# Reading a nanobody interface on a PilZ domain, one mutation at a time

The target is a bacterial PilZ domain-containing protein.

Target sequence: MDKKRIAKRITAGYKAEITYEGITYHGVVENLSETGASITLVIQEKERDFIPGKALKLKFEIQPGETLDLNCTIKWSTKLPPHGLINGIGVVIIDPPWKESSNFL

Starting nanobody: QVQLVESGGGLVQAGGSLRLSCTASGRTDGLSVLAWFRQAPGKEREFLATVIIGIDMTYYMDSVKGRFTISRDKGKNTVYLQMDSLKPEDTAVYYCTAIRFIDGPIYYWGQGTQVTVSS

Here is the predicted structure of the unmutated complex.
């Protein structure tokens, strides 16, 4: 039997800290797989561009007492009207590797 | 596959209040953002207020801050817009919006509900 390595995306709702270019934002991991995530985040001050190809750190508690701290690359980003205070961001997870075999998925 | 139905619009005198409701049905799990917009005759659609579901954070445009309040009833898949101290310039069709992120944003829009504020 083949061992399937299909990265499936789960619907989530983890409160997260997102660090981008030295600034930490609050957001939500909306969905998650072994290789990627979609994030909603809020900018409180002025508009900021989240540029595809740039690095982003994603930190959240996947279960009590267990924190993932992931280095990511931005795959896509979108600003929601009117001022871009709410941003949707898709990322690719670079390291550390993590596995769906964990009980926390 | 999300339907949004607004209700609660109507005619009200200046200084009055209305409470709009927006009920979501269909595949509502994983919605990220709920928001209210309005469009007055001859004007562009205008963002008013939003709630980010996962962190319960709200944001308001300055034009409505202090007069309008967005809230949710988690058990009924319903978002509300309480509108107080209404002015004739608040006359518009009010729209509810929901947003989901998968491989980008997916927007869902309601049909709108008319609010008319008379002087």
């Amino acid at each position: 039997m083949d061992k399937k390595r299909i990265a499936k995306r789960i619907t989530a709702g983890y409160k997260a800290e997102i660090t981008y270019e030295g600034i930490t934002y609050h957001g939500v991991v909306e969905n998650l797989s072994e290789t990627g995530a979609s994030i909603t985040l809020v900018i409180q001050e002025k508009e900021r561009d989240f540029i595809p190809g740039k690095a982003l750190k994603l930190k959240f508690e996947i279960q009590p007492g267990e924190t993932l701290d992931l280095n990511c690359t931005i795959k896509w980003s979108t600003k929601l009207p009117p001022h871009g205070l709410i941003n949707g961001i898709g990322v690719v997870i670079i390291d550390p590797p993590w596995k769906e075999s964990s009980n926390f998925l | 596959q999300v339907q949004l139905v607004e209700s609660g619009g109507g005619l009200v005198q200046a200084g009055g209040s209305l409470r709009l409701s927006c009920t979501a049905s269909g595949r509502t799990d994983g919605l990220s953002v709920l928001a209210w917009f309005r469009q007055a005759p001859g004007k562009e659609r205008e963002f008013l207020a939003t709630v980010i579901i996962g962190i319960d954070m709200t944001y308001y445009m300055d034009s409505v801050k202090g007069r309008f309040t967005i809230s949710r009833d988690k058990g009924k898949n319903t978002v509300y817009l309480q509108m107080d101290s209404l002015k004739p310039e608040d006359t518009a069709v009010y729209y509810c919006t929901a947003i989901r992120f998968i491989d980008g944003p997916i927007y869902y829009w309601g049909q709108g509900t008319q609010v008319t504020v008379s002087s």

None of the structures or changes in binding described here was measured; all of them were computed.

## CDR2 beside Val42

The first variant carries M57Y, in the nanobody's second binding loop, CDR2. (Residues are numbered sequentially along each chain, not by an antibody scheme.) Our model estimates that M57Y does not change binding, so the starting design remains the parent. Met57 of the binder rests against Val42, a strand residue of the target, and Tyr57 rests against the same valine. Nearby, the binder's Ile52 picks up a contact with the target's Thr40. The likely reason for the tie is that one large, mostly nonpolar side chain replaces another over a nonpolar neighbor.

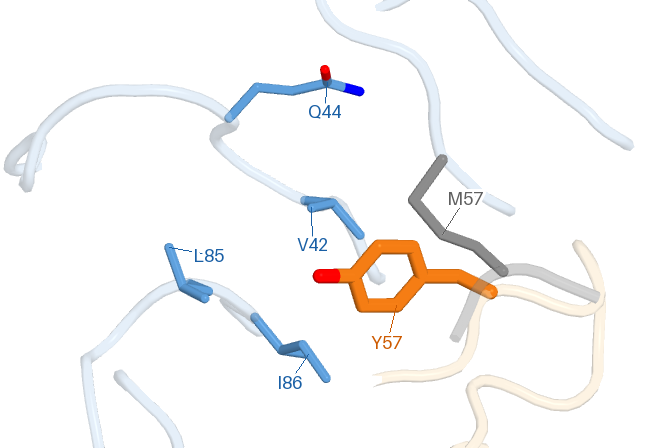
Close-up of M57Y near target residues Val42, Gln44, Leu85 and Ile86, with the old side chain in gray, the new one in orange and the target in blue. Throughout, dashed lines are the polar contacts of just the one model drawn; some don't hold up in repeat predictions, and the text doesn't count them.

## CDR3 over the strands

The next variant changes the long third loop, CDR3, with F101L. With this mutation, the binder is predicted to associate with the target more readily than the parent does, and F101L is carried forward. Phe101 lies across the target's Trp76, Thr78, Leu80 and Gly88, while its backbone hydrogen-bonds to Asn31. Leu101 keeps that backbone bond and stays against Trp76, Leu80 and Gly88, but trades Thr78 for Thr40. The site evidently wants a greasy side chain here, and a plausible reading is that leucine, being smaller than phenylalanine, fits among these residues more comfortably.

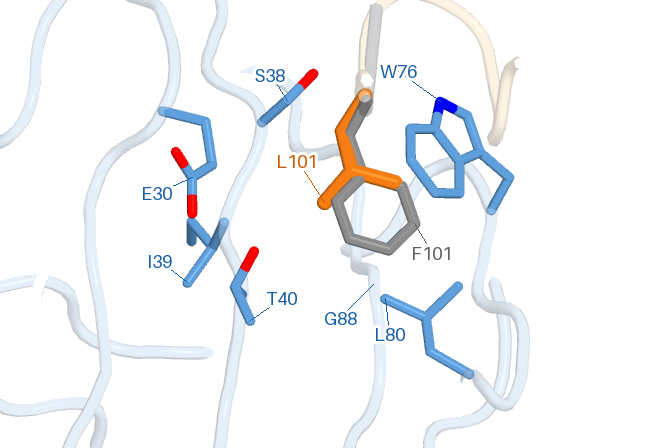
Close-up of F101L among target residues Glu30, Ser38, Ile39, Thr40, Trp76, Leu80 and Gly88.

## CDR1 facing Glu30

S32A, applied to this binder in its first loop, CDR1, is predicted to yield a tighter binder of the target. The mutation joins F101L in the new parent. Ser32 both touches the target's Glu30 and hydrogen-bonds to it; Ala32 keeps the touch but cannot make the bond. Losing a hydrogen bond might look like a step backward, so this variant is a useful caution against simply counting them. One possible explanation is that serine's polar group must give up water to sit in the interface, a cost that alanine avoids.

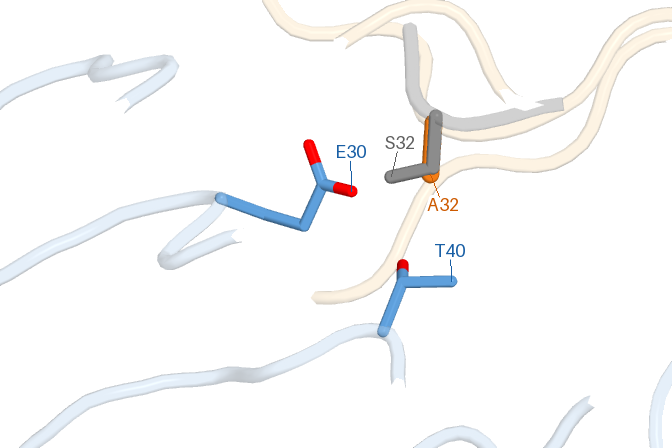
Close-up of S32A near target residues Glu30 and Thr40.

## CDR3 from position 101 to 104

G104E puts a long, acidic side chain near the end of CDR3. Our model estimates that G104E diminishes binding, and the parent stays as it was. Gly104 only grazes the target's Trp76, and Glu104 does little more. The neighboring Asp103 gains a backbone hydrogen bond to that tryptophan, yet this does not rescue the variant. A reasonable inference is that the new negative charge finds no partner beside an aromatic ring, so it adds a cost without a matching contact.

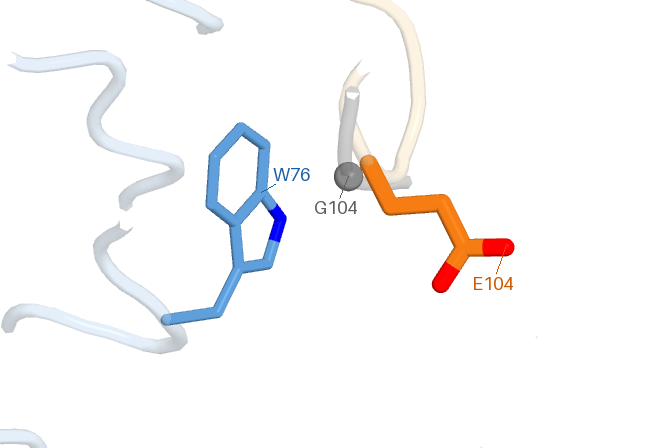
Close-up of G104E near target residue Trp76.

The following variant returns to position 101 with L101T. It is predicted to associate with the target far less readily than the parent, which is therefore kept. Leu101 of the binder sits firmly against Thr40, Trp76, Leu80 and Gly88 and holds Asn31 through its backbone. Thr101 makes only glancing contacts with Glu30, Ser38, Thr40, Trp76 and Leu80, and its backbone bond is gone. The disturbance spreads: Ile102 loses its own backbone bond to Ser38, though it now touches Asn31. Threonine is smaller and more polar than leucine, which probably suits this largely nonpolar spot poorly.

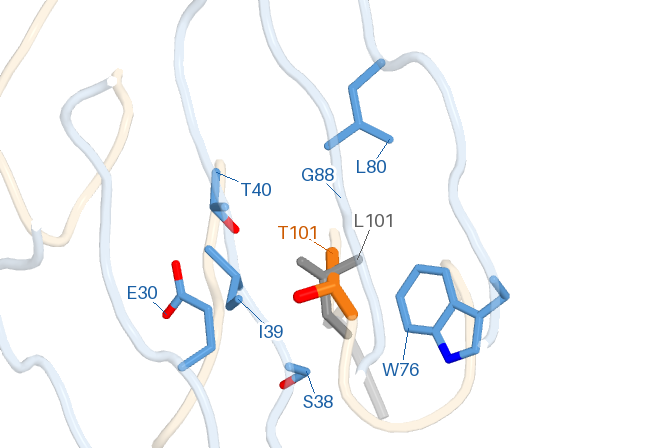
Close-up of L101T among target residues Glu30, Ser38, Ile39, Thr40, Trp76, Leu80 and Gly88.

## CDR1 and CDR3 around Leu80 and Ser38

Two mutations now arrive together: V33L in CDR1 and I102D in CDR3. Applied to this binder, the pair is predicted to yield a tighter binder of the target, and both are carried forward. Val33 has only a light contact with the target's Leu80, whereas the longer Leu33 settles against both Leu80 and Ile86. At position 102, the backbone hydrogen bond to Ser38 survives the change from isoleucine to aspartate. Elsewhere, Ile52 reaches Thr40 and Asp103 forms a salt bridge with Lys75. Leucine's larger nonpolar surface may well help, but this variant cannot divide the credit between the two mutations.

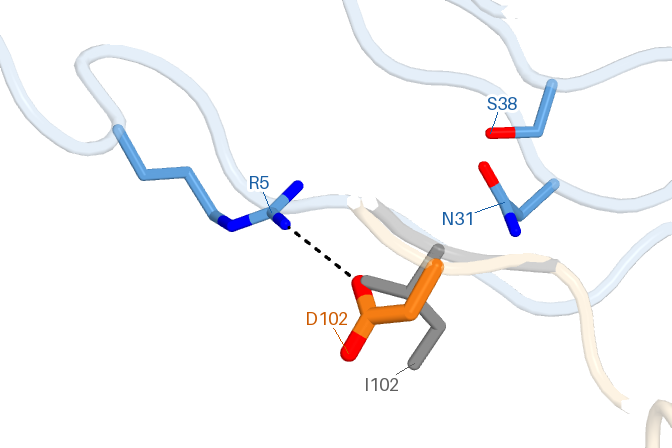
Close-up of I102D near target residues Arg5, Asn31 and Ser38.

Position 33 is then changed alone, with L33G. Our model estimates that L33G greatly diminishes binding, so Leu33 stays in the parent. Glycine has no side chain to offer, and the contacts with the target's Leu80 and Ile86 vanish. The binder's Ile52 also lets go of Thr40. Two new contacts appear in CDR3, a backbone hydrogen bond from Leu101 to Ser38 and a touch between Pro105 and Trp76, but they do not make up the difference. The lost nonpolar surface at position 33 is the likeliest cause.

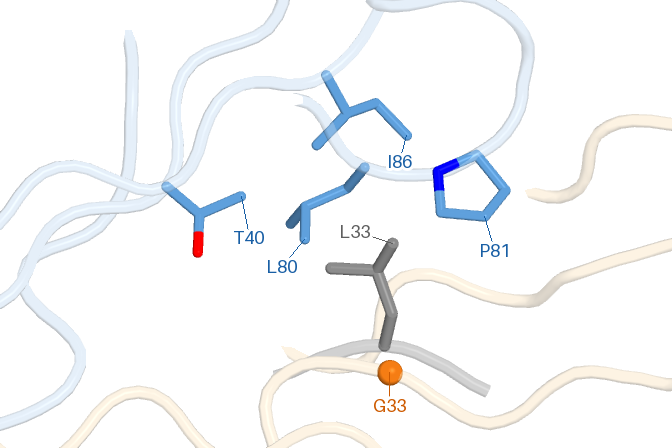
Close-up of L33G near target residues Thr40, Leu80, Pro81 and Ile86.

The same position takes a very different side chain in L33H. This variant is predicted to associate with the target as readily as the parent, which is left unchanged. His33 still lies against the target's Leu80 and adds a hydrogen bond to Thr40, but it gives up Ile86. Two other binder contacts also disappear: Ile99 with Pro81, and Leu101 with Gly88. Histidine is both aromatic and polar, so its new bond may offset the nonpolar contact lost.

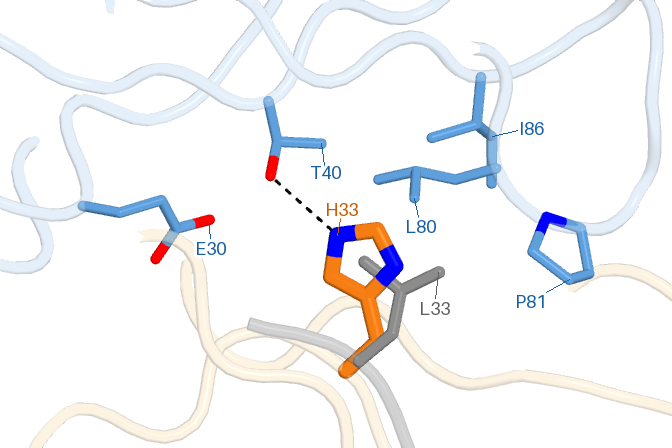
Close-up of L33H near target residues Glu30, Thr40, Leu80, Pro81 and Ile86.

## The outer contacts of CDR3 and CDR2

P105F, applied to this binder near the end of CDR3, is predicted to yield a looser binder of the target. The parent keeps its proline. Pro105 touches the target's Thr78; Phe105 covers Trp76 as well. Asp103 meanwhile exchanges its salt bridge with Lys75 for one with Arg9 and adds a backbone hydrogen bond to Trp76. On paper the variant has gained contacts, so the contacts do not explain the loss.

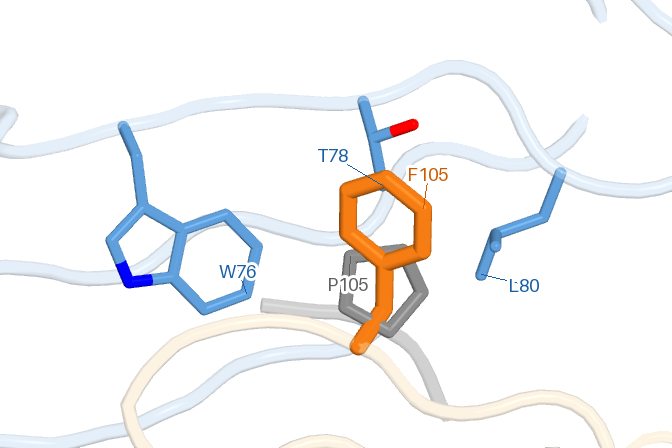
Close-up of P105F near target residues Trp76, Thr78 and Leu80.

In CDR2, the next variant carries Y59I. Our model estimates that Y59I does not change binding, and Tyr59 remains in the parent. The tyrosine leans on the target's Pro82 and Leu85; the isoleucine keeps Pro82 and meets Ile86 instead. Two contacts are lost elsewhere, Ile52 with Thr40 and the salt bridge between Asp103 and Lys75, without a predicted penalty. Both side chains can offer nonpolar surface to this nonpolar patch, which may be why they rank alike.

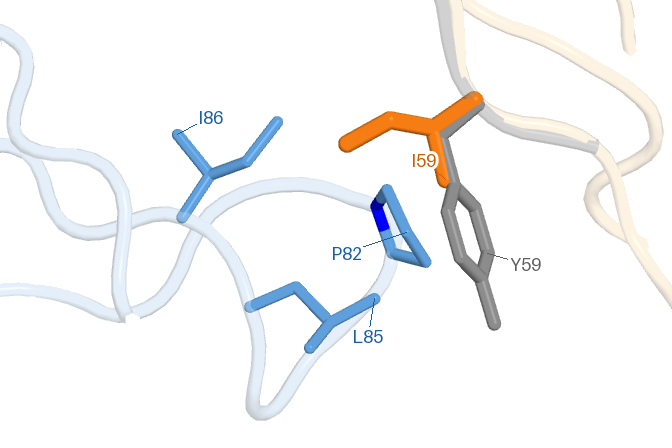
Close-up of Y59I near target residues Pro82, Leu85 and Ile86.

D103Q tests that salt bridge directly, back in CDR3. With glutamine in place, the binder is predicted to associate with the target as readily as the parent, and Asp103 is retained. The aspartate pairs its negative charge with the positive charge of the target's Lys75. Gln103 is neutral, so the salt bridge goes, leaving only slight contact with Lys75 and Trp76. The pairing apparently contributes little here, perhaps because water already satisfies both charges well.

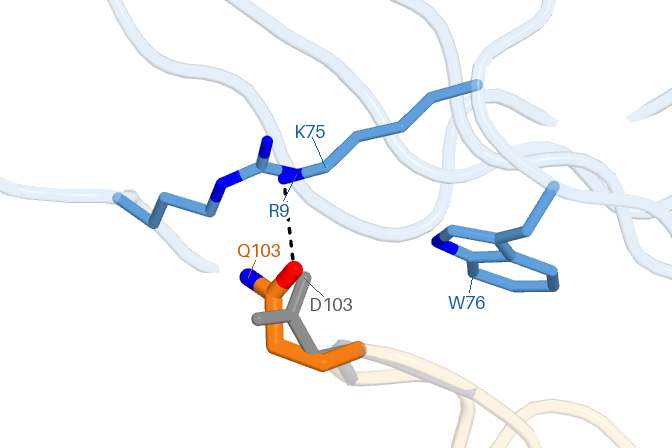
Close-up of D103Q near target residues Arg9, Lys75 and Trp76.

## CDR2 along Gly13, His26 and Val28

Another pair follows: G54Q in CDR2 and D102N in CDR3. Applied to this binder, the two together are predicted to yield a binder of the target equivalent to the parent, so neither is adopted. Gly54 skims the target's Gly13, Lys15 and Val28, while Gln54 rests more fully on Gly13 and Val28. Asn102 keeps the backbone hydrogen bond to Ser38 that Asp102 makes. The extra contact at position 54 brings no visible benefit, although a joint test cannot rule out two small effects that cancel.

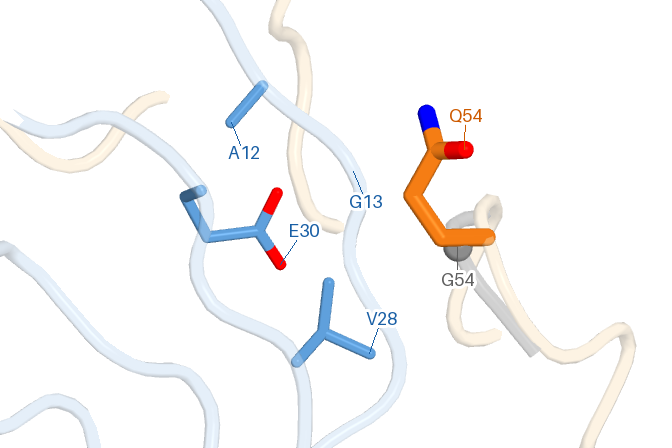
Close-up of G54Q near target residues Ala12, Gly13, Val28 and Glu30.

Position 57 comes up again, this time with M57E. Our model estimates that M57E boosts binding, and glutamate enters the new parent. Met57 sits on the target's Val42; Glu57 turns to His26 instead, touching it and forming a hydrogen bond. The variant does lose Tyr59's contact with Leu85 and the salt bridge from Asp103 to Lys75. The acidic side chain probably gains from having a polar partner in His26, something neither methionine nor tyrosine found at this position.

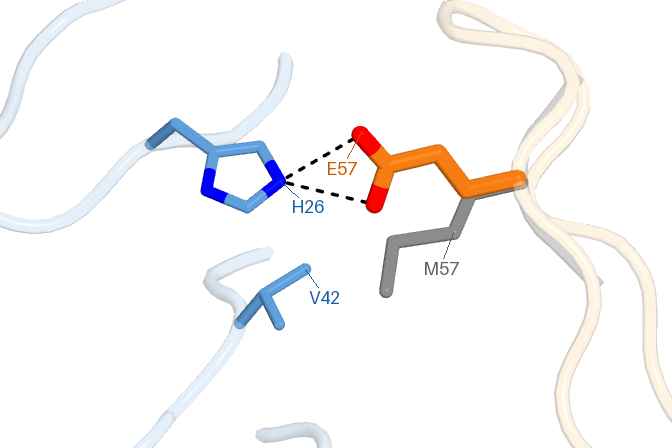
Close-up of M57E near target residues His26 and Val42.

Next to be changed is position 54, on its own, with G54A. The variant is predicted to associate with the target as readily as the parent, and the glycine stays. Ala54 turns Gly54's light brush with the target into firmer contact with Gly13 and Val28, though Lys15 drops out. A single methyl group adds very little surface, which may be why the ranking does not move.

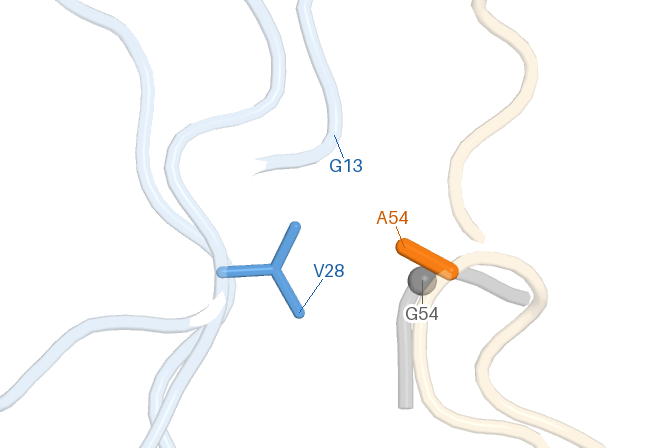
Close-up of G54A near target residues Gly13 and Val28.

## CDR3 beside Trp76

L101G, applied to this binder, is predicted to yield a far looser binder of the target. The parent keeps Leu101. Without a side chain at this position, the contacts with the target's Trp76, Leu80 and Gly88 disappear. The backbone bond shifts too: residue 101 now bonds to Ser38 rather than Asn31, and Asp102 loses its own bond to Ser38. Pro105 gains a contact with Leu80, which is not enough. As with threonine, the likely problem is too little nonpolar surface.

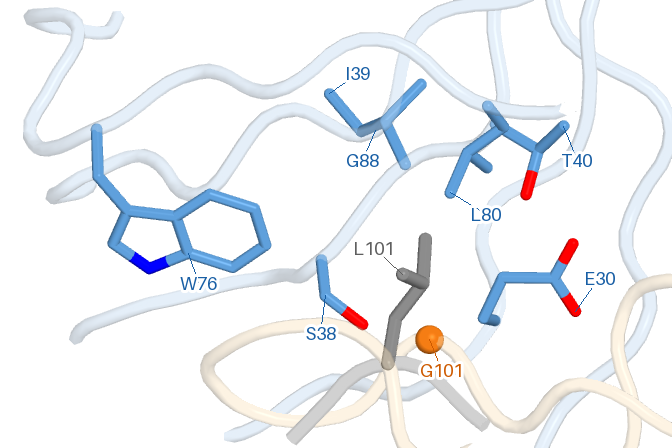
Close-up of L101G among target residues Glu30, Ser38, Ile39, Thr40, Trp76, Leu80 and Gly88.

## The nonpolar side chains of CDR2

I55L swaps one nonpolar side chain in CDR2 for another of the same size. Our model estimates that I55L does not change binding, and Ile55 remains. Ile55 touches the target's Lys15 and Val28; Leu55 touches those two and also His26 and Gly27. In the same variant, Glu57 no longer lies against His26, although its hydrogen bond is not lost. Since the two side chains are so alike in size and polarity, a tie is unsurprising.

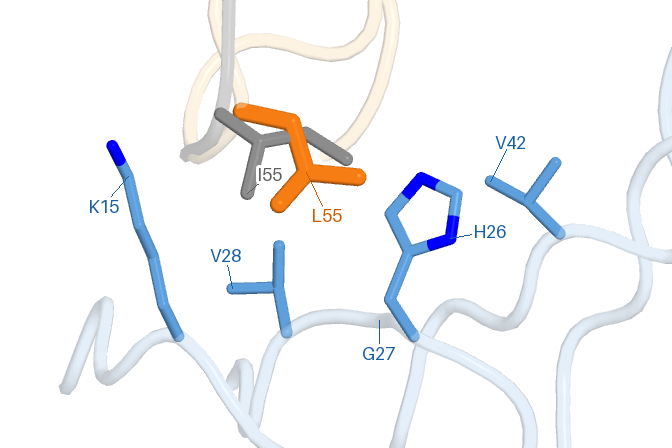
Close-up of I55L near target residues Lys15, His26, Gly27, Val28 and Val42.

I52Y in CDR2 is paired with D102W in CDR3. With both mutations, the binder is predicted to associate with the target less readily than the parent, so neither is kept. Tyr52 touches Thr40 and Ile86, just as Ile52 does. Trp102 keeps the backbone bond to Ser38, adds one to Arg9, and lies against Arg9 and Asn31; Asp103 also forms a salt bridge with Arg9. Against these gains, Phe37 loses Pro81 and Glu57 loses all its contact with His26. Those losses may matter, but the blame cannot be assigned to either mutation.

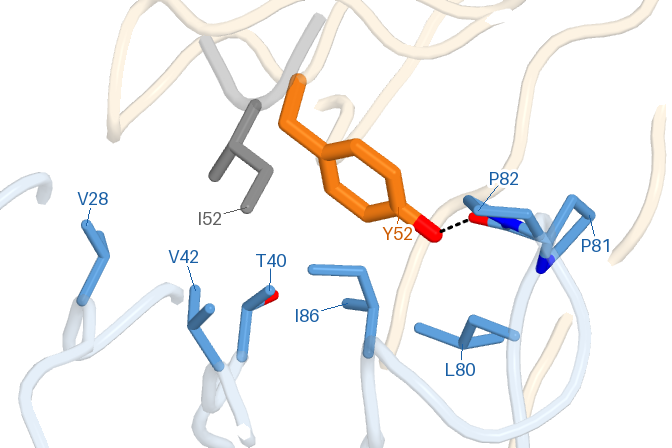
Close-up of I52Y near target residues Val28, Thr40, Val42, Leu80, Pro81, Pro82 and Ile86.

## The final design

The best design is therefore the parent carrying F101L, S32A, V33L, I102D and M57E. It is predicted to bind far better than the starting nanobody, and its modelled interface is confident, though whether it binds in reality is unknown.

Final nanobody: QVQLVESGGGLVQAGGSLRLSCTASGRTDGLALLAWFRQAPGKEREFLATVIIGIDETYYMDSVKGRFTISRDKGKNTVYLQMDSLKPEDTAVYYCTAIRLDDGPIYYWGQGTQVTVSS

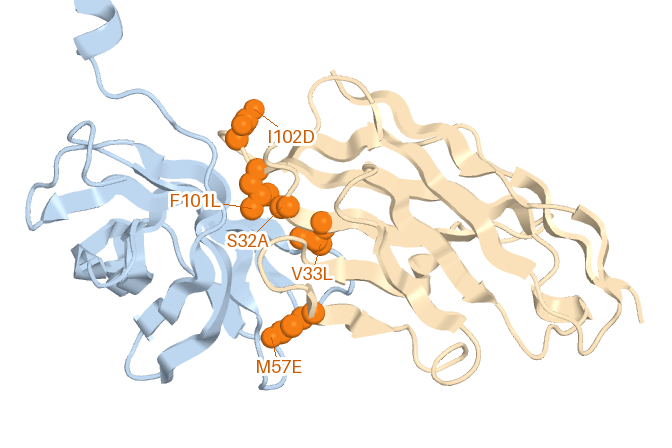
The whole final complex, with the target in pale blue, the binder in pale orange and the side chains that differ from the start as orange spheres.

## What this target wants from a binder

The predictions favor a nonpolar core built from CDR1 and CDR3. Position 101 matters most clearly: leucine beats phenylalanine beside the target's Trp76, Leu80 and Gly88, while threonine and glycine are both far worse. Position 33 also needs a real side chain. Leucine and histidine rank alike there and glycine fails badly, but leucine's advantage over valine was seen only alongside I102D.

Around that core, polarity has to find a use. At position 57, glutamate facing the target's His26 is favored over methionine, which tyrosine merely equals. At position 32, small, plain alanine is favored over serine, despite the lost bond to Glu30. Aspartate at 102 belongs to a successful pair, so its own share is uncertain; what persists across the side chains tried there is the backbone bond to Ser38.

Other positions are more forgiving. Position 55 accepts isoleucine or leucine, position 59 accepts tyrosine or isoleucine, and position 54 gains nothing from alanine, nor from glutamine in a paired test. The salt bridge from Asp103 to Lys75 seems dispensable.

What the predictions advise against is removing nonpolar surface at 33 or 101, placing glutamate at 104, or replacing Pro105 with phenylalanine. Tyrosine at 52 together with tryptophan at 102 is also disfavored, with the cause unresolved. Several of these variants gain contacts and still rank lower, so a longer contact list is not by itself a better interface.